Student: Which surface of the target does this nanobody cover? The target is an FeS cluster biogenesis domain-containing protein from Cytobacillus.

Target sequence: MSVMFTFTSEAIEAIQSFQKDETTPSYVRYRIANVCCNQMQYDLAMTASAMPQEKIINFNGVDVLYHPADLKYLEGTEIDYKDDGFFIRSPHPLVATF

Starting nanobody: QVQLQESGGGLVEAGGSLRLSCLGSGLISGIKSMGWFRQAPGKEREFVASIEWRLGFKNYADSVKGRFTISRDNAKNTVYLQMSSLKPEDTAVYYCAGFDEDDDPVWGQGTQVTVSS

The two are predicted to dock like this:
Amino acid sequence: MSVMFTFTSEAIEAIQSFQKDETTPSYVRYRIANVCCNQMQYDLAMTASAMPQEKIINFNGVDVLYHPADLKYLEGTEIDYKDDGFFIRSPHPLVATF
Amino acid sequence: QVQLQESGGGLVEAGGSLRLSCLGSGLISGIKSMGWFRQAPGKEREFVASIEWRLGFKNYADSVKGRFTISRDNAKNTVYLQMSSLKPEDTAVYYCAGFDEDDDPVWGQGTQVTVSS
């Protein structure tokens, strides 16, 4: 796969701005989280360390972690930053698969 | 130790609005994200909304999307939940939560929200 998910330049610039503080964690983790009632949500968070099974993609100096088990939900998505917030454009709705 | 204190709960008529606040104290720098959960009598506690502390990435339960807005003020170590278009089924004790890097939770004591029909 040559393209899995993308961050817009606005999203990357926003993350780089947050990372200028030396106490800010070095990674962005992009994942699927289960919340309740088999609902899944995208999650985007800063973190200091990678887990052993996570993979790294670098977007213009921003290291993004993801877990391969999530990839089927993350593929084709685009993370953007507008109006002082991140949001995710997805080609498919998230549905739980058991 | 991080300590969380909710405020802003109360009685409101259906269609009304309330704003909940959650003030954090202690070692807030270790908190990765904060959020709101609620528990109605006889029901399991359920997720309402969350905000990642550094990036401000937000999530909402489907039942509150479009009606509730989470926000934060990092200078005040405070998270807000603006609730609008309230329904009787929103009646619950609302808990603020903070999660560290290990996803270990810290909970507030809760604030009662009661929506009358």

Tutor: Mostly strands, including target Q41 through T47, F86 and I88, plus F18 on a helix. Numbering runs sequentially along each chain, not by an antibody scheme. Every structure and outcome here is computed, and none of these binders has been made or assayed.

Student: The start is our working design, and substitutions always refer to the binder. What about N59K+D103W? In CDR2, N59 lies against target Q41 and hydrogen-bonds to the Y42 backbone. In CDR3, D103 grazes target R31.

Tutor: The pair underperforms in silico. K59 forms a salt bridge with target D43, and W103 meets A33, V35 and D43, but the pose shifts. The new contacts may not repay those lost, including N59's backbone bond.

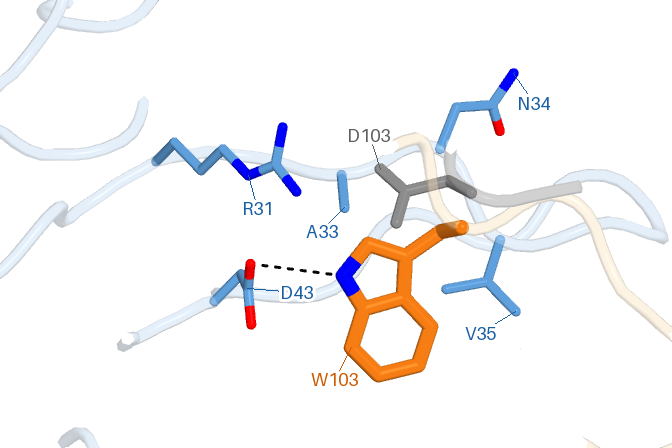
D103W near target R31, A33, V35 and D43, with the old binder overlaid on the new pose, the old side chain gray, the new one orange and target residues blue. Each close-up shows one of several predicted models, with close polar atoms joined by dashes; the description keeps to bonds found in a majority of the models.

Student: And K32R+L55F+F57Y+D103V? K32 in CDR1 sits near the like-charged target R31. In CDR2, L55 contacts target F18, L44, A45, M46 and F86, while F57 covers Y42, D43, L44, F86 and I88.

Tutor: This is expected to be a far weaker binder. No reliable pose emerges, so the contacts cannot single out a cause.

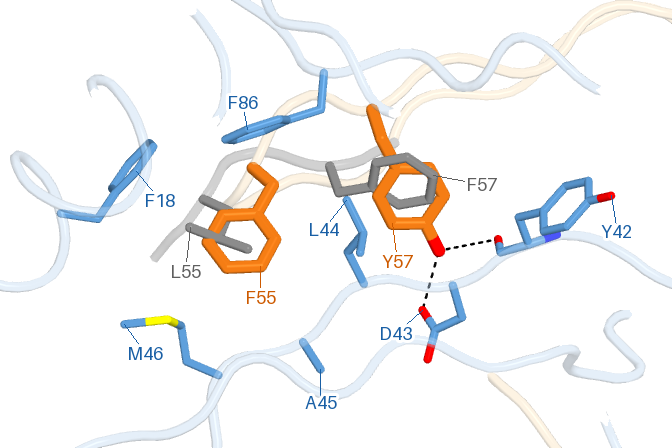
F57Y and L55F with target F18, Y42, L44, M46 and F86.

Student: R54T+L55V changes two CDR2 neighbors, both touching target M46.

Tutor: It underperforms in silico. The pose shifts, T54 finds no steady partner, and V55 keeps only target F18 and M46. Valine may be too short to fill this hydrophobic patch, though it isn't tried alone.

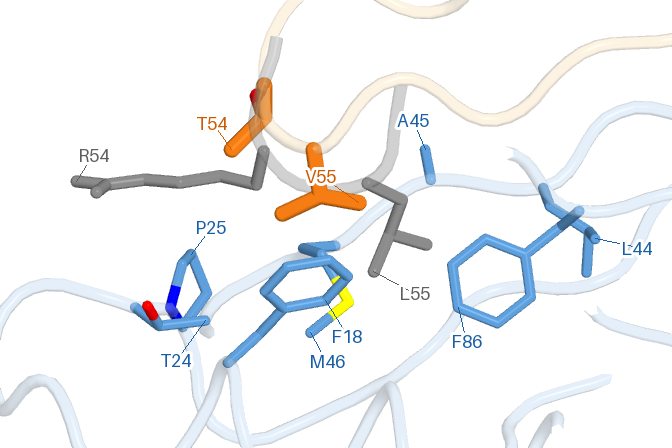
L55V and R54T with target F18, L44, M46 and F86.

Student: How about R54P+F57M+N59K+D103N, with the starting contacts at those positions as before?

Tutor: A weaker binder is expected, in a different pose. P54 loses target M46, M57 moves to F18, M46 and F86, K59 pairs with D43, and N103 brushes R31 and N34. Both variants with K59 give up the Y42 backbone bond, a possible shared cost.

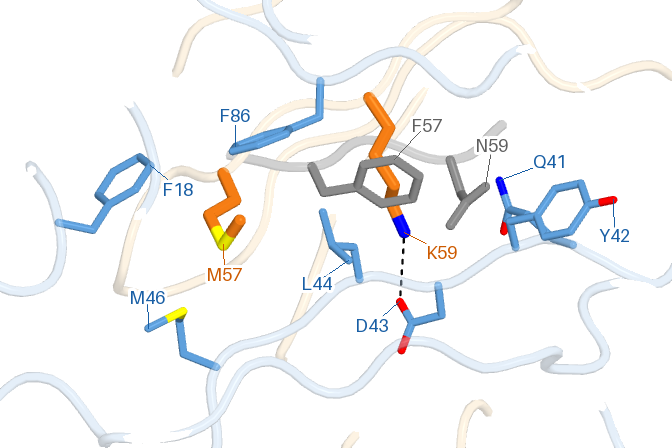
F57M and N59K with target F18, Q41, Y42, D43 and F86.

Student: What does E52L do? E52 in CDR2 rests on target A45 and hydrogen-bonds to the M46 backbone.

Tutor: It underperforms badly in silico, with no dependable pose. Leucine's side chain cannot hydrogen-bond, which may matter beside exposed backbone.

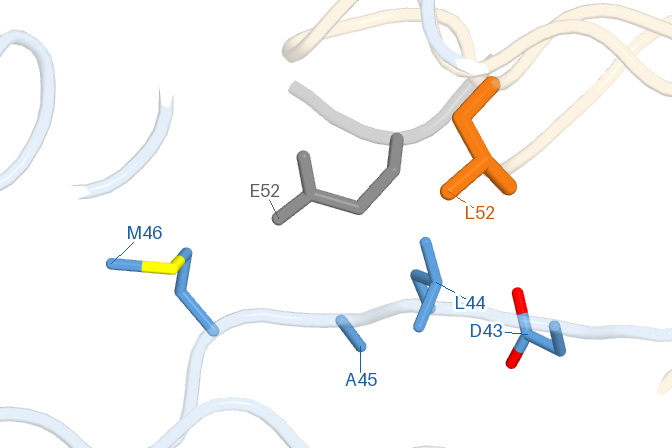
E52L with target D43, L44, A45 and M46.

Student: And D103L, where the aspartate only skims target R31?

Tutor: That outperforms the start in silico and becomes the working design. L103 settles against target R31 and A33, and binder E101 gains a backbone hydrogen bond to R31. A nonpolar side chain probably suits alanine and the hydrocarbon stem of arginine.

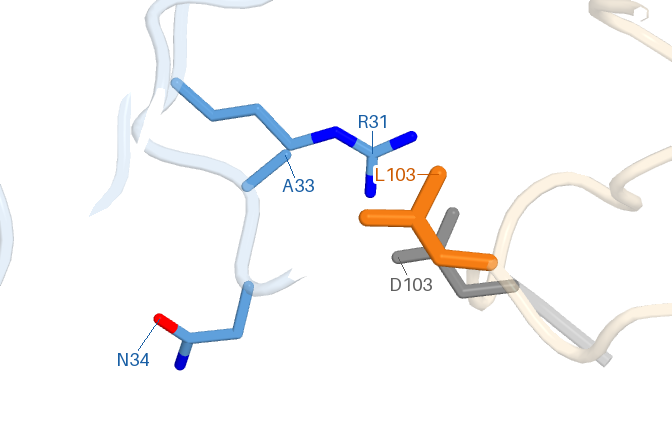
D103L with target R31, A33 and N34, the old binder overlaid on the new pose.

Student: What about F57M alone? The ring still spans target Y42, D43, L44, F86 and I88.

Tutor: Expect a much weaker binder. M57 retains only target L44, F86 and I88. The pose shifts, and binder E101 loses its R29 salt bridge and R31 bond. The ring seems to help position this design.

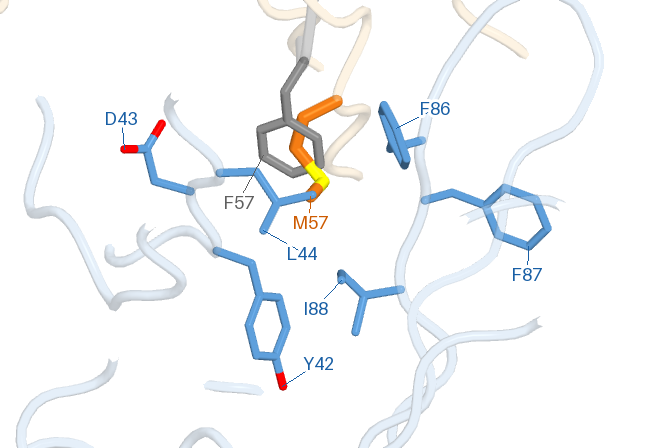
F57M with target Y42, D43, L44, F86 and I88.

Student: Now W53R+R54I+F57M+D102Y. W53 in CDR2 has no steady contact, R54 pairs with target E22 and touches M46, F57 is as before, and D102 in CDR3 grazes target M51.

Tutor: Together they outperform the working design in silico, and all four carry forward. R53 makes no steady contact, I54 lies on target P25 and M46, M57 reaches Y42, L44, F86 and I88, and Y102 leans on M51. Added nonpolar contact may compensate for the lost ring, but no single substitution can take credit.

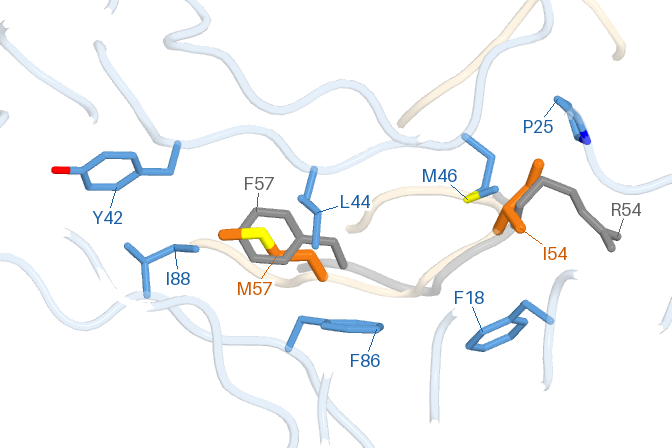
F57M and R54I with target P25, Y42, L44, M46, F86 and I88.

Student: And K32N+S33T in CDR1? Neither old residue now holds a steady contact.

Tutor: This is expected to be a stronger binder, and both are kept. N32 has no steady partner and T33 only brushes target D43, so the contacts don't explain it. Removing a positive charge from near target R31 might help.

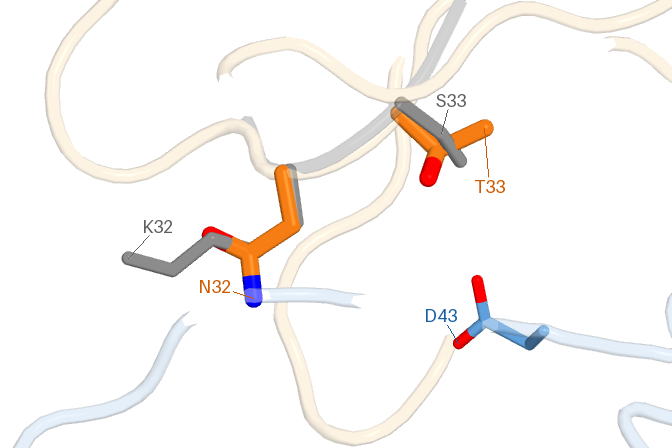
K32N and S33T with target D43.

Student: How does E52S+K58P fare? E52 rests on target A45, and K58 in CDR2 has no steady contact.

Tutor: It performs about the same in silico, so the working design stays. S52 hydrogen-bonds to the target's L44 backbone and P58 grazes F86. The new bond may offset the lost A45 contact.

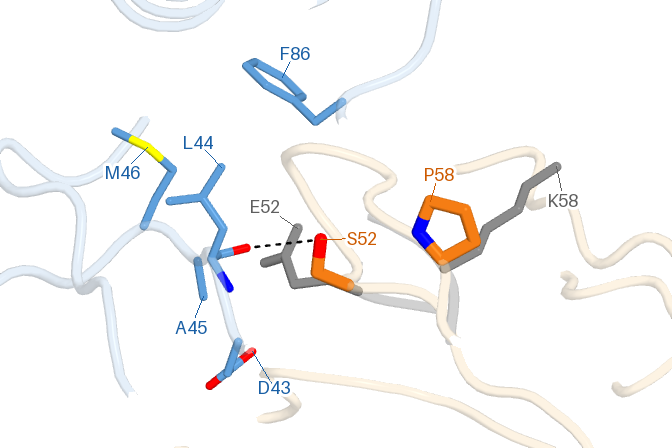
E52S and K58P with target L44, A45 and F86.

Student: What of I54R+M57D? I54 touches target P25 and M46, and M57 covers Y42, L44, F86 and I88.

Tutor: A far weaker binder is expected, with no trustworthy pose. Earlier designs accommodate R54, so I suspect D57, which would put a charge against hydrophobic residues and near target D43.

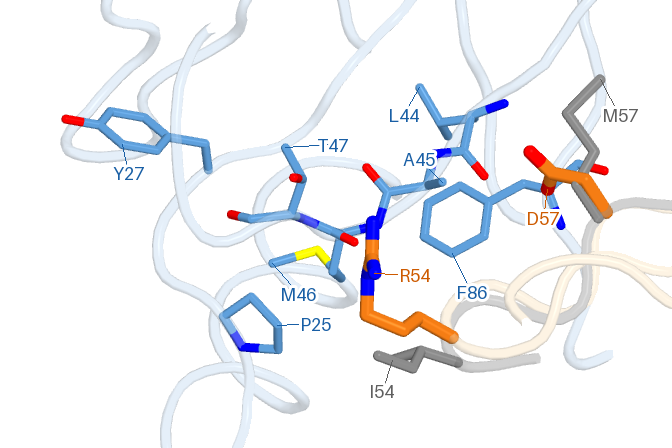
M57D and I54R near target P25, L44, M46 and F86, the variant overlaid on the earlier design's pose.

Student: And K58P by itself, replacing that unengaged lysine?

Tutor: It is roughly level in silico and isn't kept. P58 again just brushes target F86, suggesting this side chain contributes little.

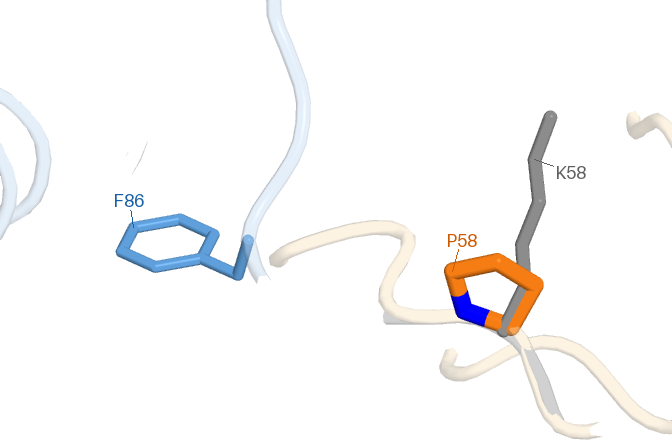
K58P with target F86.

Student: Next is Y102V+L103M. Y102 lies on target M51, and L103 on R31 and A33.

Tutor: The pair outperforms in silico and enters the working design. V102 only skims target M51, and M103 keeps A33. Elsewhere, binder N32 gains a hydrogen bond to target D43, M57 reaches D43, and F99 meets C36. The benefit may come from the loops settling differently.

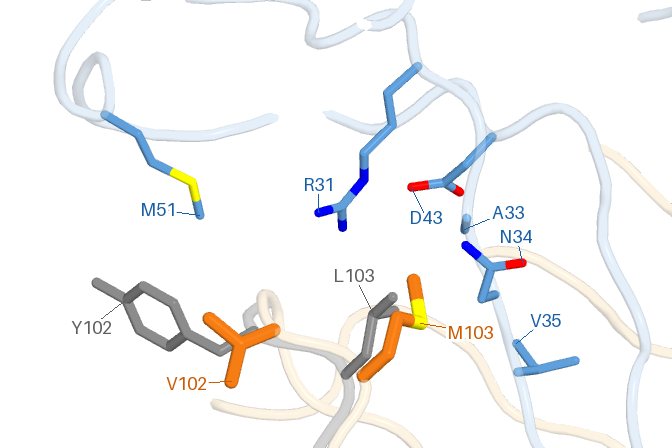
L103M and Y102V with target R31, A33 and M51.

Student: What happens with E52S alone in this round? E52 still sits on target A45.

Tutor: Here it is expected to be a much weaker binder. S52 merely grazes target L44, without the backbone bond seen in round 10, and binder I54 loses target P25. Serine's tolerance apparently depends on context, since both CDR3 and position 58 differ from that round.

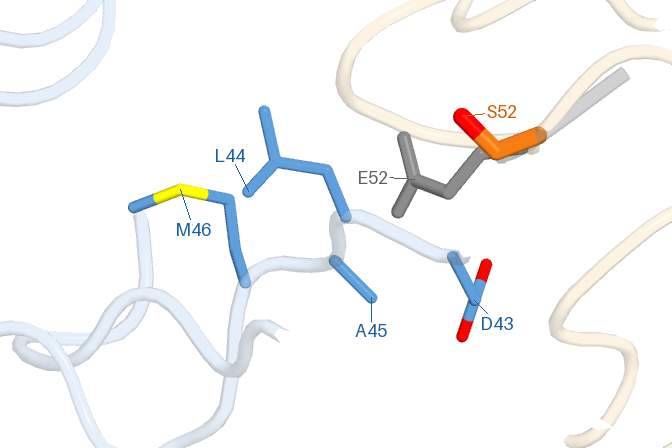
E52S with target D43, L44, A45 and M46.

Student: And M57S? The methionine now covers target Y42, D43, L44, F86 and I88.

Tutor: It underperforms heavily in silico. S57 hydrogen-bonds to the target's L44 backbone but gives up that packing, and binder N32 loses its D43 bond. One polar link probably cannot replace a broad nonpolar contact.

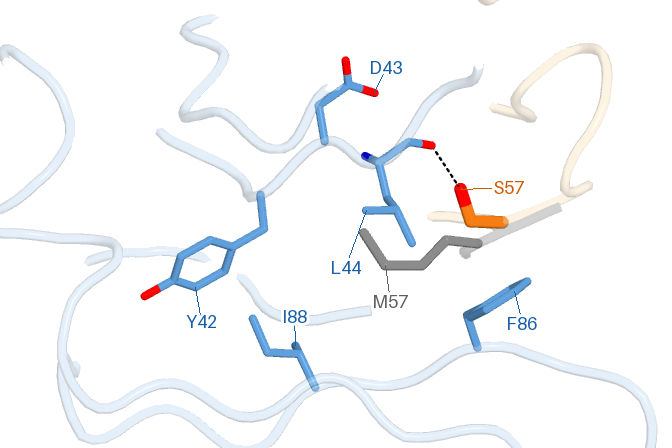
M57S with target Y42, D43, L44, F86 and I88.

Student: How about E101Y in CDR3? E101 has a salt bridge with target R29, a backbone hydrogen bond to R31 and a hydrogen bond to T47.

Tutor: The expectation is a far weaker binder. Y101 rests on target R31 with all three links gone, and framework contacts with target C37 and Q39 disappear. A carboxylate likely suits this arginine-bearing spot in a way a neutral ring cannot.

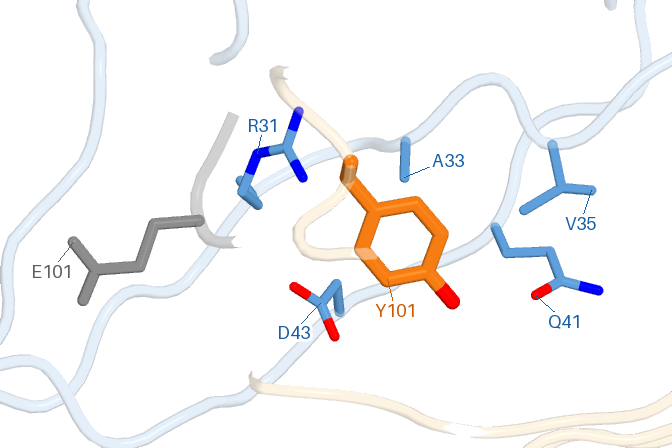
E101Y near target R31, A33 and D43, the old binder overlaid on the new pose.

Student: And N32L+L55F? N32 hydrogen-bonds to target D43, while L55 contacts F18, L44, A45, M46 and F86.

Tutor: That underperforms in silico. L32 has no steady contact. F55 keeps leucine's partners and adds target V28, but binder I54 loses target P25. The missing hydrogen bond or crowding by the ring could be responsible.

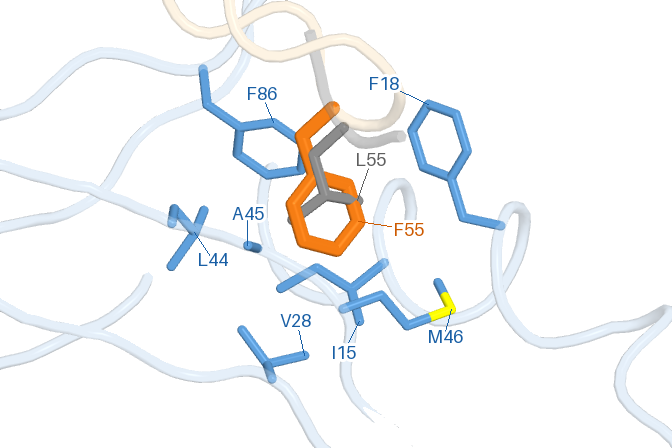
L55F with target F18, V28, L44, A45, M46 and F86.

Student: Which design comes out best overall?

Tutor: The working design from round 13, carrying K32N+S33T+W53R+R54I+F57M+D102V+D103M. It is expected to be a far stronger binder than the start, and its interface is confidently predicted.

Final sequence: QVQLQESGGGLVEAGGSLRLSCLGSGLISGINTMGWFRQAPGKEREFVASIERILGMKNYADSVKGRFTISRDNAKNTVYLQMSSLKPEDTAVYYCAGFDEVMDPVWGQGTQVTVSS

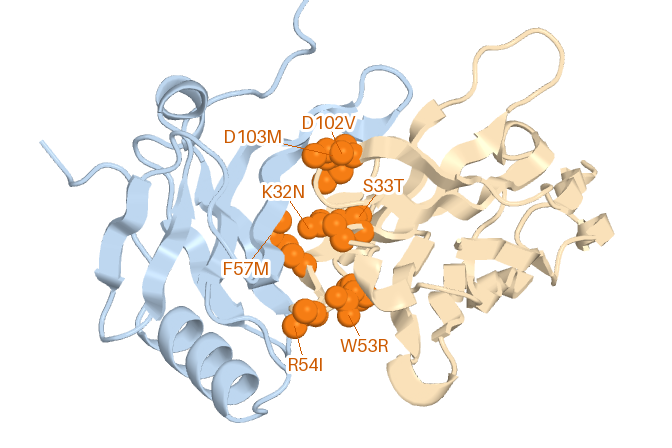
The whole final complex, with the target pale blue, the binder pale orange and side chains that differ from the start as orange spheres.

Student: So what does this target want from a binder?

Tutor: The predictions favor nonpolar CDR2 side chains over target F18, L44, M46, F86 and I88: leucine at binder position 55 and a large hydrophobe at 57, with isoleucine at 54 alongside. Methionine serves at 57 only with accompanying substitutions. A nonpolar residue at 103 suits target A33, while binder F37, F99 and W107 cover the stretch from target V35 to C37.

Around these, they favor glutamate at 101 for target R29, R31 and T47, and glutamate at 52 beside target A45. Binder N59 and N32 supply hydrogen bonds to the target's Y42 backbone and D43, though neither is changed alone.

They argue against small or charged residues at 57, leucine at 52, tyrosine at 101 and, less certainly, resizing 55 or placing lysine at 59. A new salt bridge or hydrogen bond is a poor trade when the surrounding packing is lost.